Researcher: A glutamine on a helix of our target, a DUF3168 domain-containing protein from Gammaproteobacteria, sits amid the heavy-chain loops of an antibody Fv.

The target sequence is: MADPSVALQIALYQHLTAALTVPVFDSVPECTPYPYVVIDSEIASNASPLSGKKREDRLLYLSVWSDYQGQTEVKRINAEIAEAMDGIKLPLSTGRSVAVRVLRTSSNREPDGRTYMGAVTLRIITQH

The starting Fv is: VH: QVQLQESGPGLVKPSQTLSLTCSFSGFSLSAATIAVGWIRQPSGKGLEWLAYISLLDIKVYNPSLKSRLTISKDTSKNQVSLKITSVTAADTAVYFCARLDDRIPYYWGQGTLVTVSS VL: DIQMTQSTSSLSASVGDRVTITCRASQRIGGYLAWYQQKPGKAVKLLIYYAKNLQSGVPSRFSGSGSGTDYTLTISSLQQEDFATYFCQQALSPRLTFGQGTKLEIK

Folding the sequences together gives this model.
Amino acid sequence: MADPSVALQIALYQHLTAALTVPVFDSVPECTPYPYVVIDSEIASNASPLSGKKREDRLLYLSVWSDYQGQTEVKRINAEIAEAMDGIKLPLSTGRSVAVRVLRTSSNREPDGRTYMGAVTLRIITQH
Amino acid sequence: QVQLQESGPGLVKPSQTLSLTCSFSGFSLSAATIAVGWIRQPSGKGLEWLAYISLLDIKVYNPSLKSRLTISKDTSKNQVSLKITSVTAADTAVYFCARLDDRIPYYWGQGTLVTVSS
Amino acid sequence: DIQMTQSTSSLSASVGDRVTITCRASQRIGGYLAWYQQKPGKAVKLLIYYAKNLQSGVPSRFSGSGSGTDYTLTISSLQQEDFATYFCQQALSPRLTFGQGTKLEIK
Repeated sequence: MADPSVALQIALYQHLTAALTVPVFDSVPECTPYPYVVIDSEIASNASPLSGKKREDRLLYLSVWSDYQGQTEVKRINAEIAEAMDGIKLPLSTGRSVAVRVLRTSSNREPDGRTYMGAVTLRIITQH
Repeated sequence: QVQLQESGPGLVKPSQTLSLTCSFSGFSLSAATIAVGWIRQPSGKGLEWLAYISLLDIKVYNPSLKSRLTISKDTSKNQVSLKITSVTAADTAVYFCARLDDRIPYYWGQGTLVTVSS
Repeated sequence: DIQMTQSTSSLSASVGDRVTITCRASQRIGGYLAWYQQKPGKAVKLLIYYAKNLQSGVPSRFSGSGSGTDYTLTISSLQQEDFATYFCQQALSPRLTFGQGTKLEIK
């Protein structure tokens, strides 16, 4: 069974795009207005048993971007992501999603003083 | 080039199920950002979005109509279908299918008129 | 859901006029707004996406502006082929909503 990393990226994009009240991007187009969510990065770690199907423990990092003055908008969007993702099963075109957990959320004001960033870390276990 | 064509019954009696098919060419439901959906326009009125469906069978429905709507796809035929149950005169409209990129209907069909009448 | 309001349902103008059509959202939509042109017997045509970006093949006399809740489509010098109905649509939410439309008629 093929590695599920690409299938997972597609599934995250489509699920979040359907579930969230803000746009979701893998790559943010030029001149895109705020607010939006970005699927940033993935770290996959081997969690396979010695025999059987390959299993990986994945950390997926999402960022939330806003120019609303204050942290309220990024915190609301973080909560929306958490509600949409925690405990679900994602349909994958190759491989299968075994578990999805929201590990942490955070929010910060960026150094420019005008932009706010939220962050959501997902733990996703895949089997292929 | 991108083309979409609606096909429907023309006339449907009240309480029956309205079935519509969108056949499209020049693209397929093969990218994460692409969806195909349905928008309707009653005579002399505005546009009302009904539903769309994407590559992984992710479906989004207009909540006010969700209990009566079913959207599905046949990827081998490049077709998307919509069913509306228990129709009334209020469902009389021109029905458009459209290709959406990132929640924007970039490409529209010509529309097909459906009349609900006894 | 996000309500889109086009307060003017019809507008009369002459060829050569500068025309402005407005659209208001019930909440901030961050510039995620599209404009469409609809003529009888023709497919609906996308004019503007993300409030300000002109779709390929659309004449440069069309432009979009606005932010927050208030958005405007401008036609700088009206042509005969521009008499049509114009709709705005918000693209912030996955639940698409459209303005009621503004019909542009010959004066």

How do they meet?

Modeller: That glutamine is Q14. Numbering is sequential along each chain, and binder residues carry VH or VL, while unprefixed residues are the target's. VH mainly covers the helix from I10 to A18, and VL mainly covers the loops between L20 and P35. Every structure and binding effect here is a model's presumably reasonable guess, and none is measured.

Researcher: With the start as the current lead, what does VL Y32M in CDR-L1 do?

Modeller: Predicted binding is weaker, so tyrosine stays. It lies against P23, T32 and P33 and hydrogen-bonds to the backbone of P33 and P35. Methionine has neither ring nor hydroxyl, which may explain the loss, but the variant's pose is too uncertain to describe.

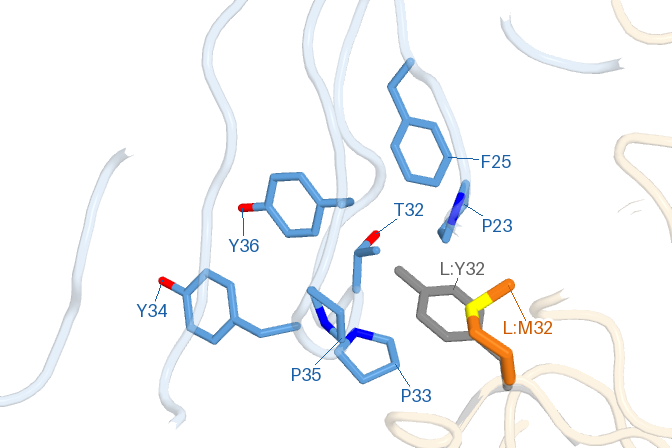
VL Y32M, with the old side chain gray, the new one orange, and target residues including P23, T32, P33 and P35 blue. These views use one predicted model apiece and draw its polar contacts as dashes; some don't hold up in repeat predictions, and the text doesn't count them.

Researcher: What about VH L55S in CDR-H2?

Modeller: This variant is expected to be a stronger binder and becomes the current lead. Leucine only grazes I10 and Q14, whereas serine hydrogen-bonds to Q14, so a small polar group seems better matched to that amide. Elsewhere, VH I58 gains contact with H15, and VH A32 loses its contact with Y13.

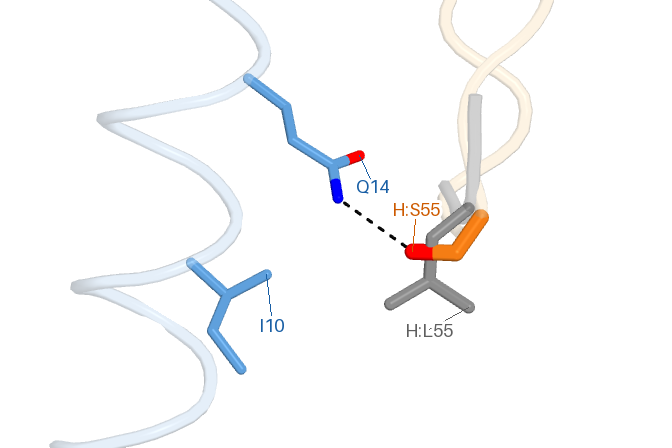
VH L55S beside target I10 and Q14.

Researcher: And VH S54F, next door?

Modeller: Predicted binding is much stronger, and the change is carried forward. Serine touches Q14 and hydrogen-bonds to it. Phenylalanine gives up that bond but lies across both Q14 and T17. These are a helical turn apart, and covering their surface with a broad ring probably outweighs the lost bond.

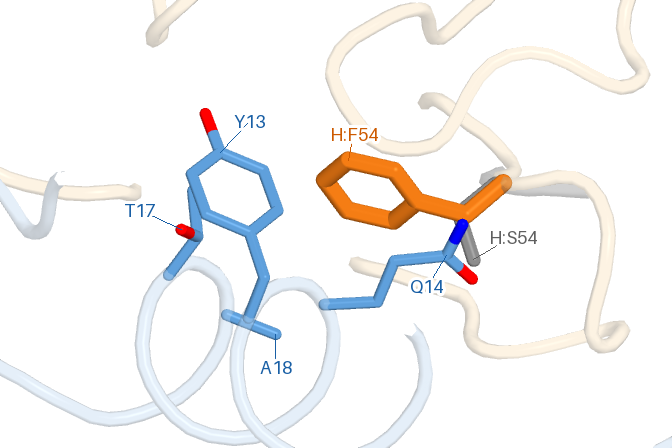
VH S54F with target Y13, Q14, T17 and A18.

Researcher: What if that position then takes VH F54N?

Modeller: The variant is far less likely to bind, by the model, so the current lead keeps phenylalanine. The ring that covers Q14 and T17 is gone, and no reliable pose emerges. Both asparagine and serine fare poorly against phenylalanine, suggesting that this spot rewards a large nonpolar face.

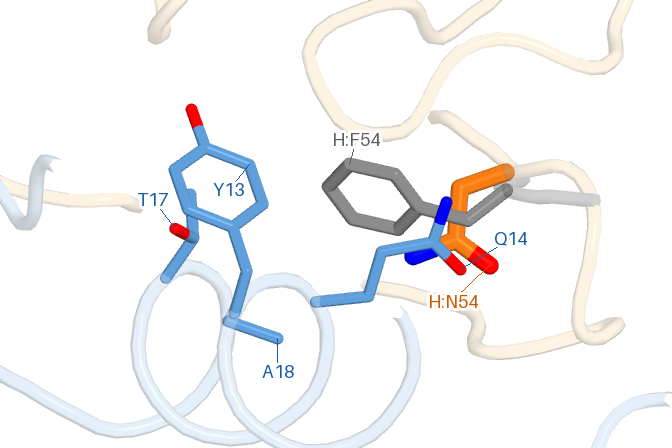
VH F54N with target Y13, Q14, T17 and A18.

Researcher: How does VH I58V, further along CDR-H2, fare?

Modeller: Predicted binding is about the same, and isoleucine stays. It reaches Q14, H15 and P91, while the shorter valine retains only Q14. The extra reach apparently counts for little.

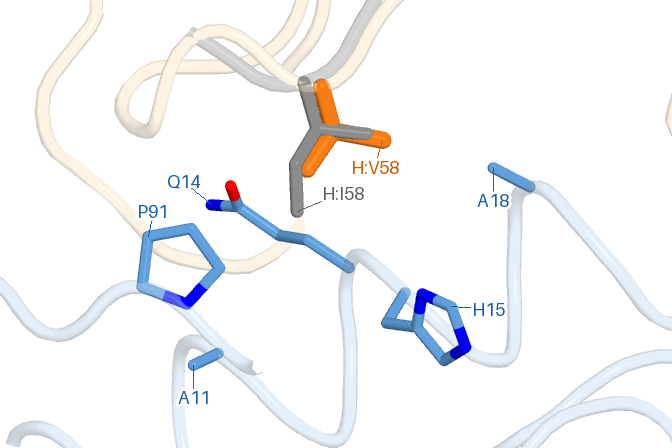
VH I58V near target Q14, H15 and P91.

Researcher: In CDR-H3, what comes of VH D102E?

Modeller: It is about as likely to bind, by the model, and is not adopted. Both acids hydrogen-bond to Y13. The longer glutamate also rests against Y13 and F25, without evident benefit.

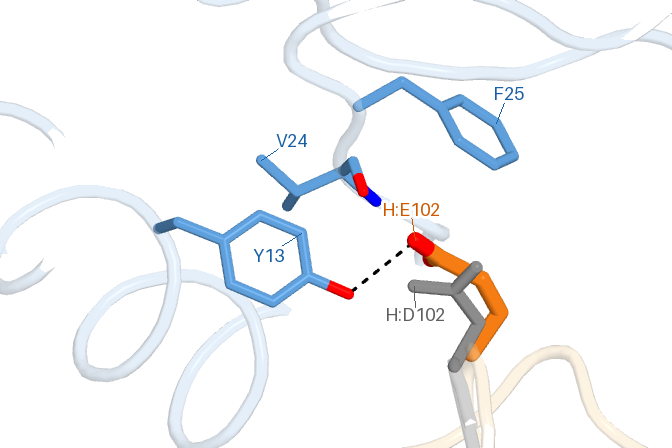
VH D102E with target Y13, V24 and F25.

Researcher: And VH A31S in CDR-H1?

Modeller: Predicted binding is essentially unchanged, so alanine remains. Either residue merely brushes Q14, and the added hydroxyl finds no steady partner on the target.

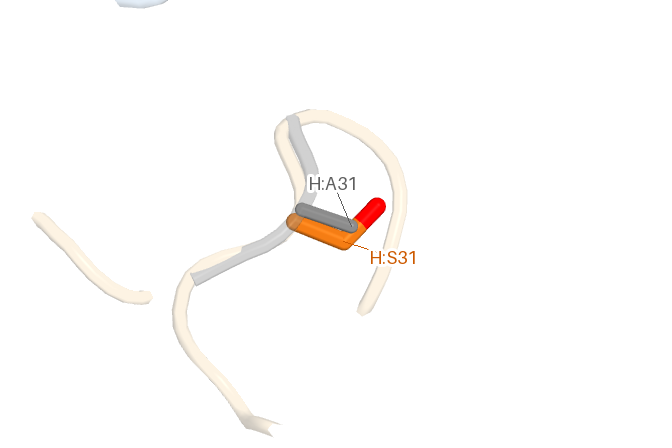
VH A31S, with no target residue close enough to be drawn.

Researcher: What does VL P94H do in CDR-L3?

Modeller: The variant is expected to be a comparable binder, and proline stays. Proline sits against A18 and L20. Histidine keeps those contacts, adds A19 and hydrogen-bonds to the L20 backbone. VL R28 also gains a salt bridge to D67, and VL L92 a contact with P35. The contacts alone do not explain why this brings no gain.

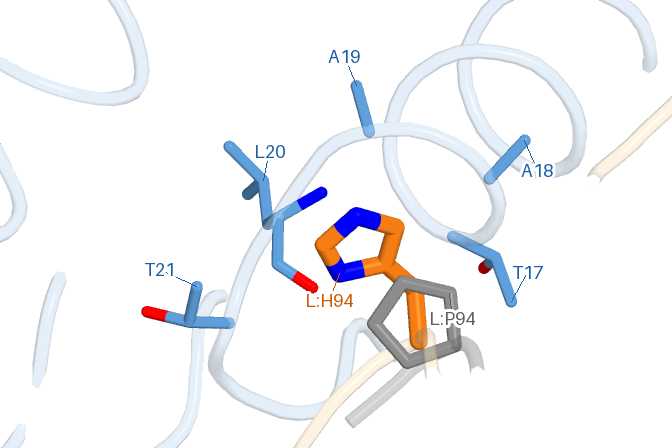
VL P94H beside target A18, A19 and L20.

Researcher: Back in CDR-H3, what about VH R103Y?

Modeller: This is expected to be a much weaker binder, so arginine is retained. It leans on T17 and hydrogen-bonds to the backbone of T17, L20 and V22, where the helix gives way to a loop. Tyrosine bonds only to T17, while touching T17 and P23. Its hydroxyl presumably cannot replace a guanidinium group, which can donate to several carbonyls at once. VH I58 also loses H15 and P91, and VL P94 trades A18 for T21.

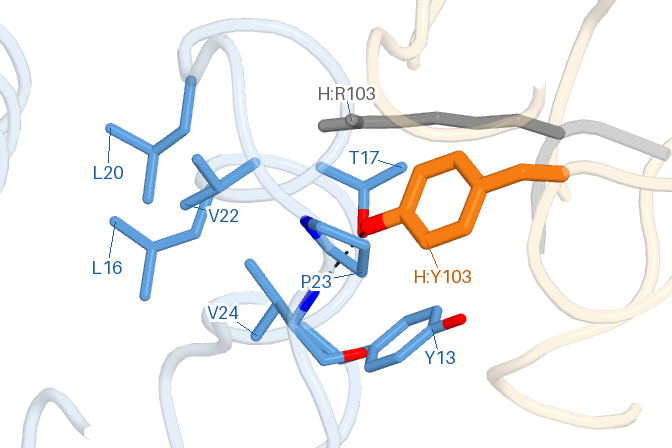
VH R103Y among target T17, L20, V22 and P23.

Researcher: How about VL R28L in CDR-L1?

Modeller: Predicted binding holds about level, and the current lead stands. This arginine forms a salt bridge with E73, whereas leucine makes no lasting contact. The bridge seems dispensable, as charge pairs often are when water competes for them.

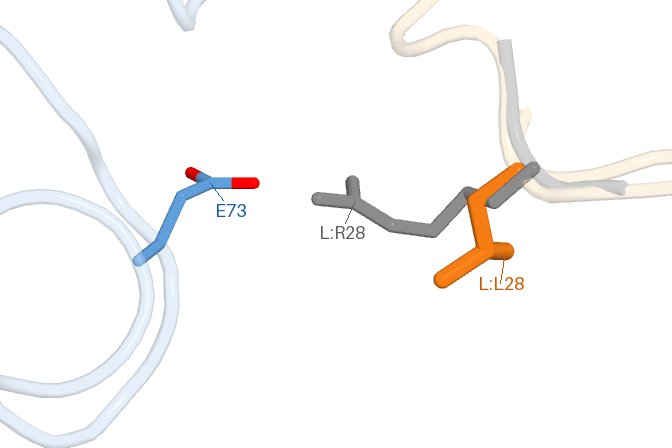
VL R28L with target E73.

Researcher: What happens with VH D102N in CDR-H3?

Modeller: It is more likely to bind, by the model, and becomes the current lead. Asparagine keeps the hydrogen bond to Y13 and adds one to the V24 backbone. Its amide can donate a hydrogen bond, which the charged aspartate and glutamate side chains cannot, and that plausibly sets it apart from both.

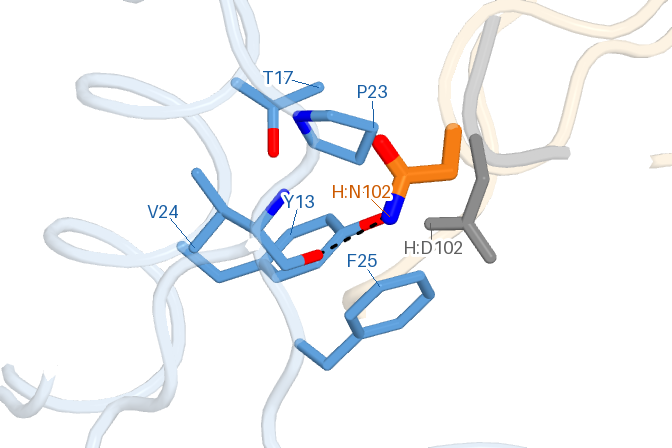
VH D102N with target Y13, V24 and F25.

Researcher: And VL L92R in CDR-L3?

Modeller: Predicted binding is similar, so leucine stays. Leucine touches T21 and V22, while arginine hydrogen-bonds to the T21 backbone and lies along V22 and P35. The exchange appears to be roughly even.

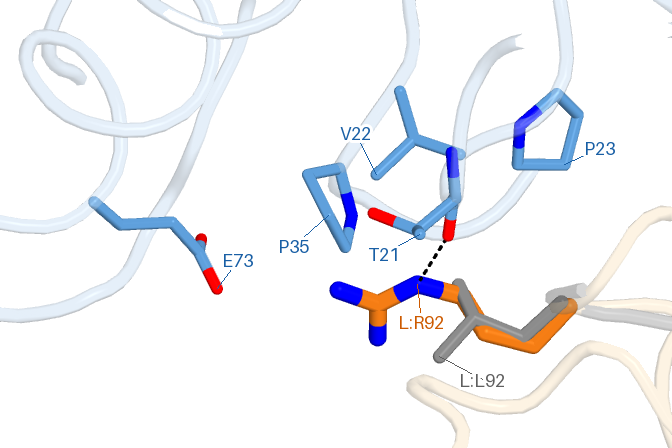
VL L92R near target T21, V22 and P35.

Researcher: What does VL R28Y do in CDR-L1?

Modeller: The model finds it about equally likely to bind, and it is not carried forward. In the current lead, the arginine has no stable target contact, and tyrosine only skims D67 and E73. As with leucine, the position seems to matter little.

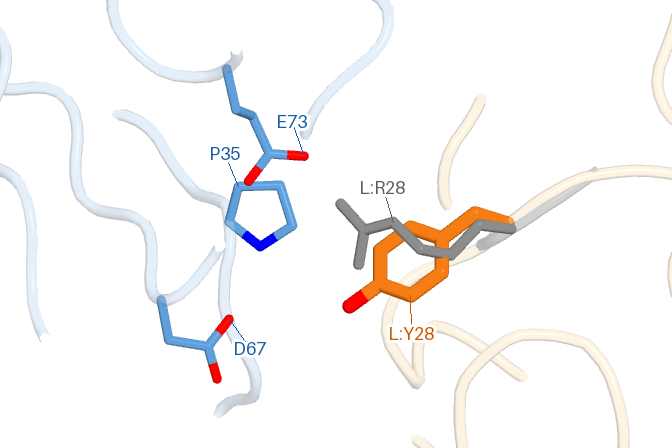
VL R28Y with target P35, D67 and E73.

Researcher: In CDR-L2, how does VL Y50F fare?

Modeller: There is no real shift in predicted binding, and tyrosine remains. Both rings rest on F25, T32 and P33, so the hydroxyl looks unnecessary here. VH N102 also picks up contact with F25.

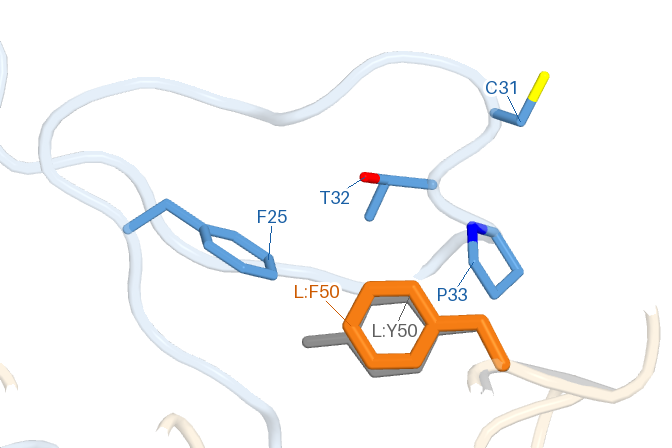
VL Y50F against target F25, T32 and P33.

Researcher: And VL N53K in the same loop?

Modeller: It is expected to bind about as well, so asparagine is kept. The hydrogen bond moves from the backbone of C31 to that of E30, and VH N102 loses its bond to Y13. Together these shifts have little apparent effect.

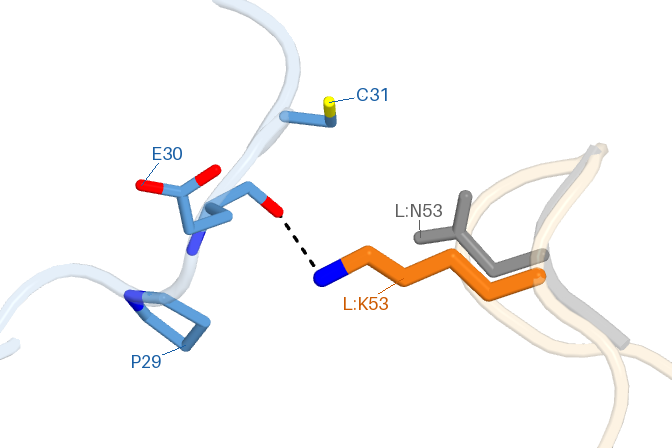
VL N53K beside target P29, E30 and C31.

Researcher: What about VH I58K in CDR-H2?

Modeller: Predicted binding is weaker, and isoleucine stays. Lysine hydrogen-bonds to H15 and touches A18, replacing isoleucine's packing against Q14, H15 and P91. Valine loses H15 and P91 without penalty, so the likelier cause is the lost Q14 contact or the added charge.

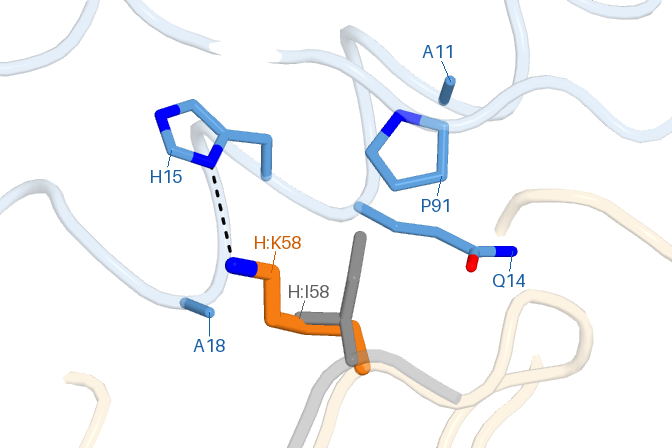
VH I58K among target Q14, H15, A18 and P91.

Researcher: What does VH R103N do in CDR-H3?

Modeller: The variant is less likely to bind, by the model, so arginine remains. Asparagine hardly reaches T17, and the backbone bonds to T17, L20 and V22 disappear, as does the bond from VH N102 to V24. Taken with tyrosine, this suggests that the site needs both length and multiple hydrogen-bond donors.

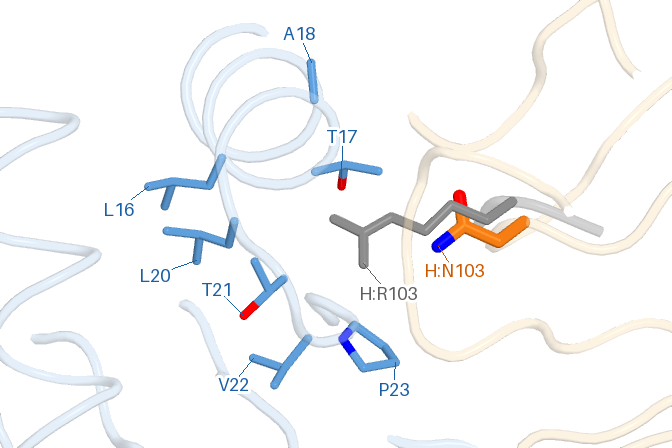
VH R103N with target T17, L20 and V22.

Researcher: Which variant comes out best overall?

Modeller: The one carrying VH S54F + VH L55S + VH D102N. It is expected to be a much stronger binder than the start, and its interface is predicted with confidence.

Its sequence is: VH: QVQLQESGPGLVKPSQTLSLTCSFSGFSLSAATIAVGWIRQPSGKGLEWLAYIFSLDIKVYNPSLKSRLTISKDTSKNQVSLKITSVTAADTAVYFCARLDNRIPYYWGQGTLVTVSS VL: DIQMTQSTSSLSASVGDRVTITCRASQRIGGYLAWYQQKPGKAVKLLIYYAKNLQSGVPSRFSGSGSGTDYTLTISSLQQEDFATYFCQQALSPRLTFGQGTKLEIK

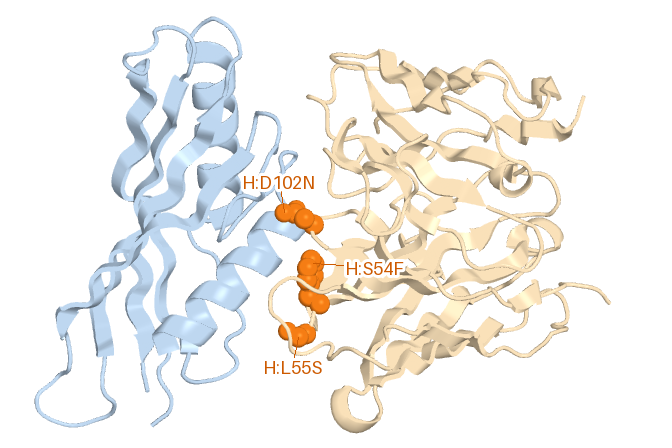
The whole complex, with the target pale blue, the binder pale orange, and the side chains of VH F54, VH S55 and VH N102 as orange spheres.

Researcher: So what does this target want from a binder?

Modeller: On the helix, the predictions favor an aromatic ring at VH 54 over Q14 and T17, a small hydrogen-bonding residue at VH 55 beside Q14, and a branched nonpolar one at VH 58. VH A32 and VH L56 also hold Q14 through their backbones, though no variant tests them.

Beyond the helix, they favor donors for the target's backbone: arginine at VH 103 for T17, L20 and V22, asparagine at VH 102 for V24, and tyrosine at VL 32 for P33 and P35.

They disfavor small polar residues at VH 54, lysine at VH 58, tyrosine or asparagine at VH 103, and methionine at VL 32. VH 31 and VL 28, 50, 53, 92 and 94 tolerate the changes tried, and extra contacts there do not by themselves strengthen predicted binding.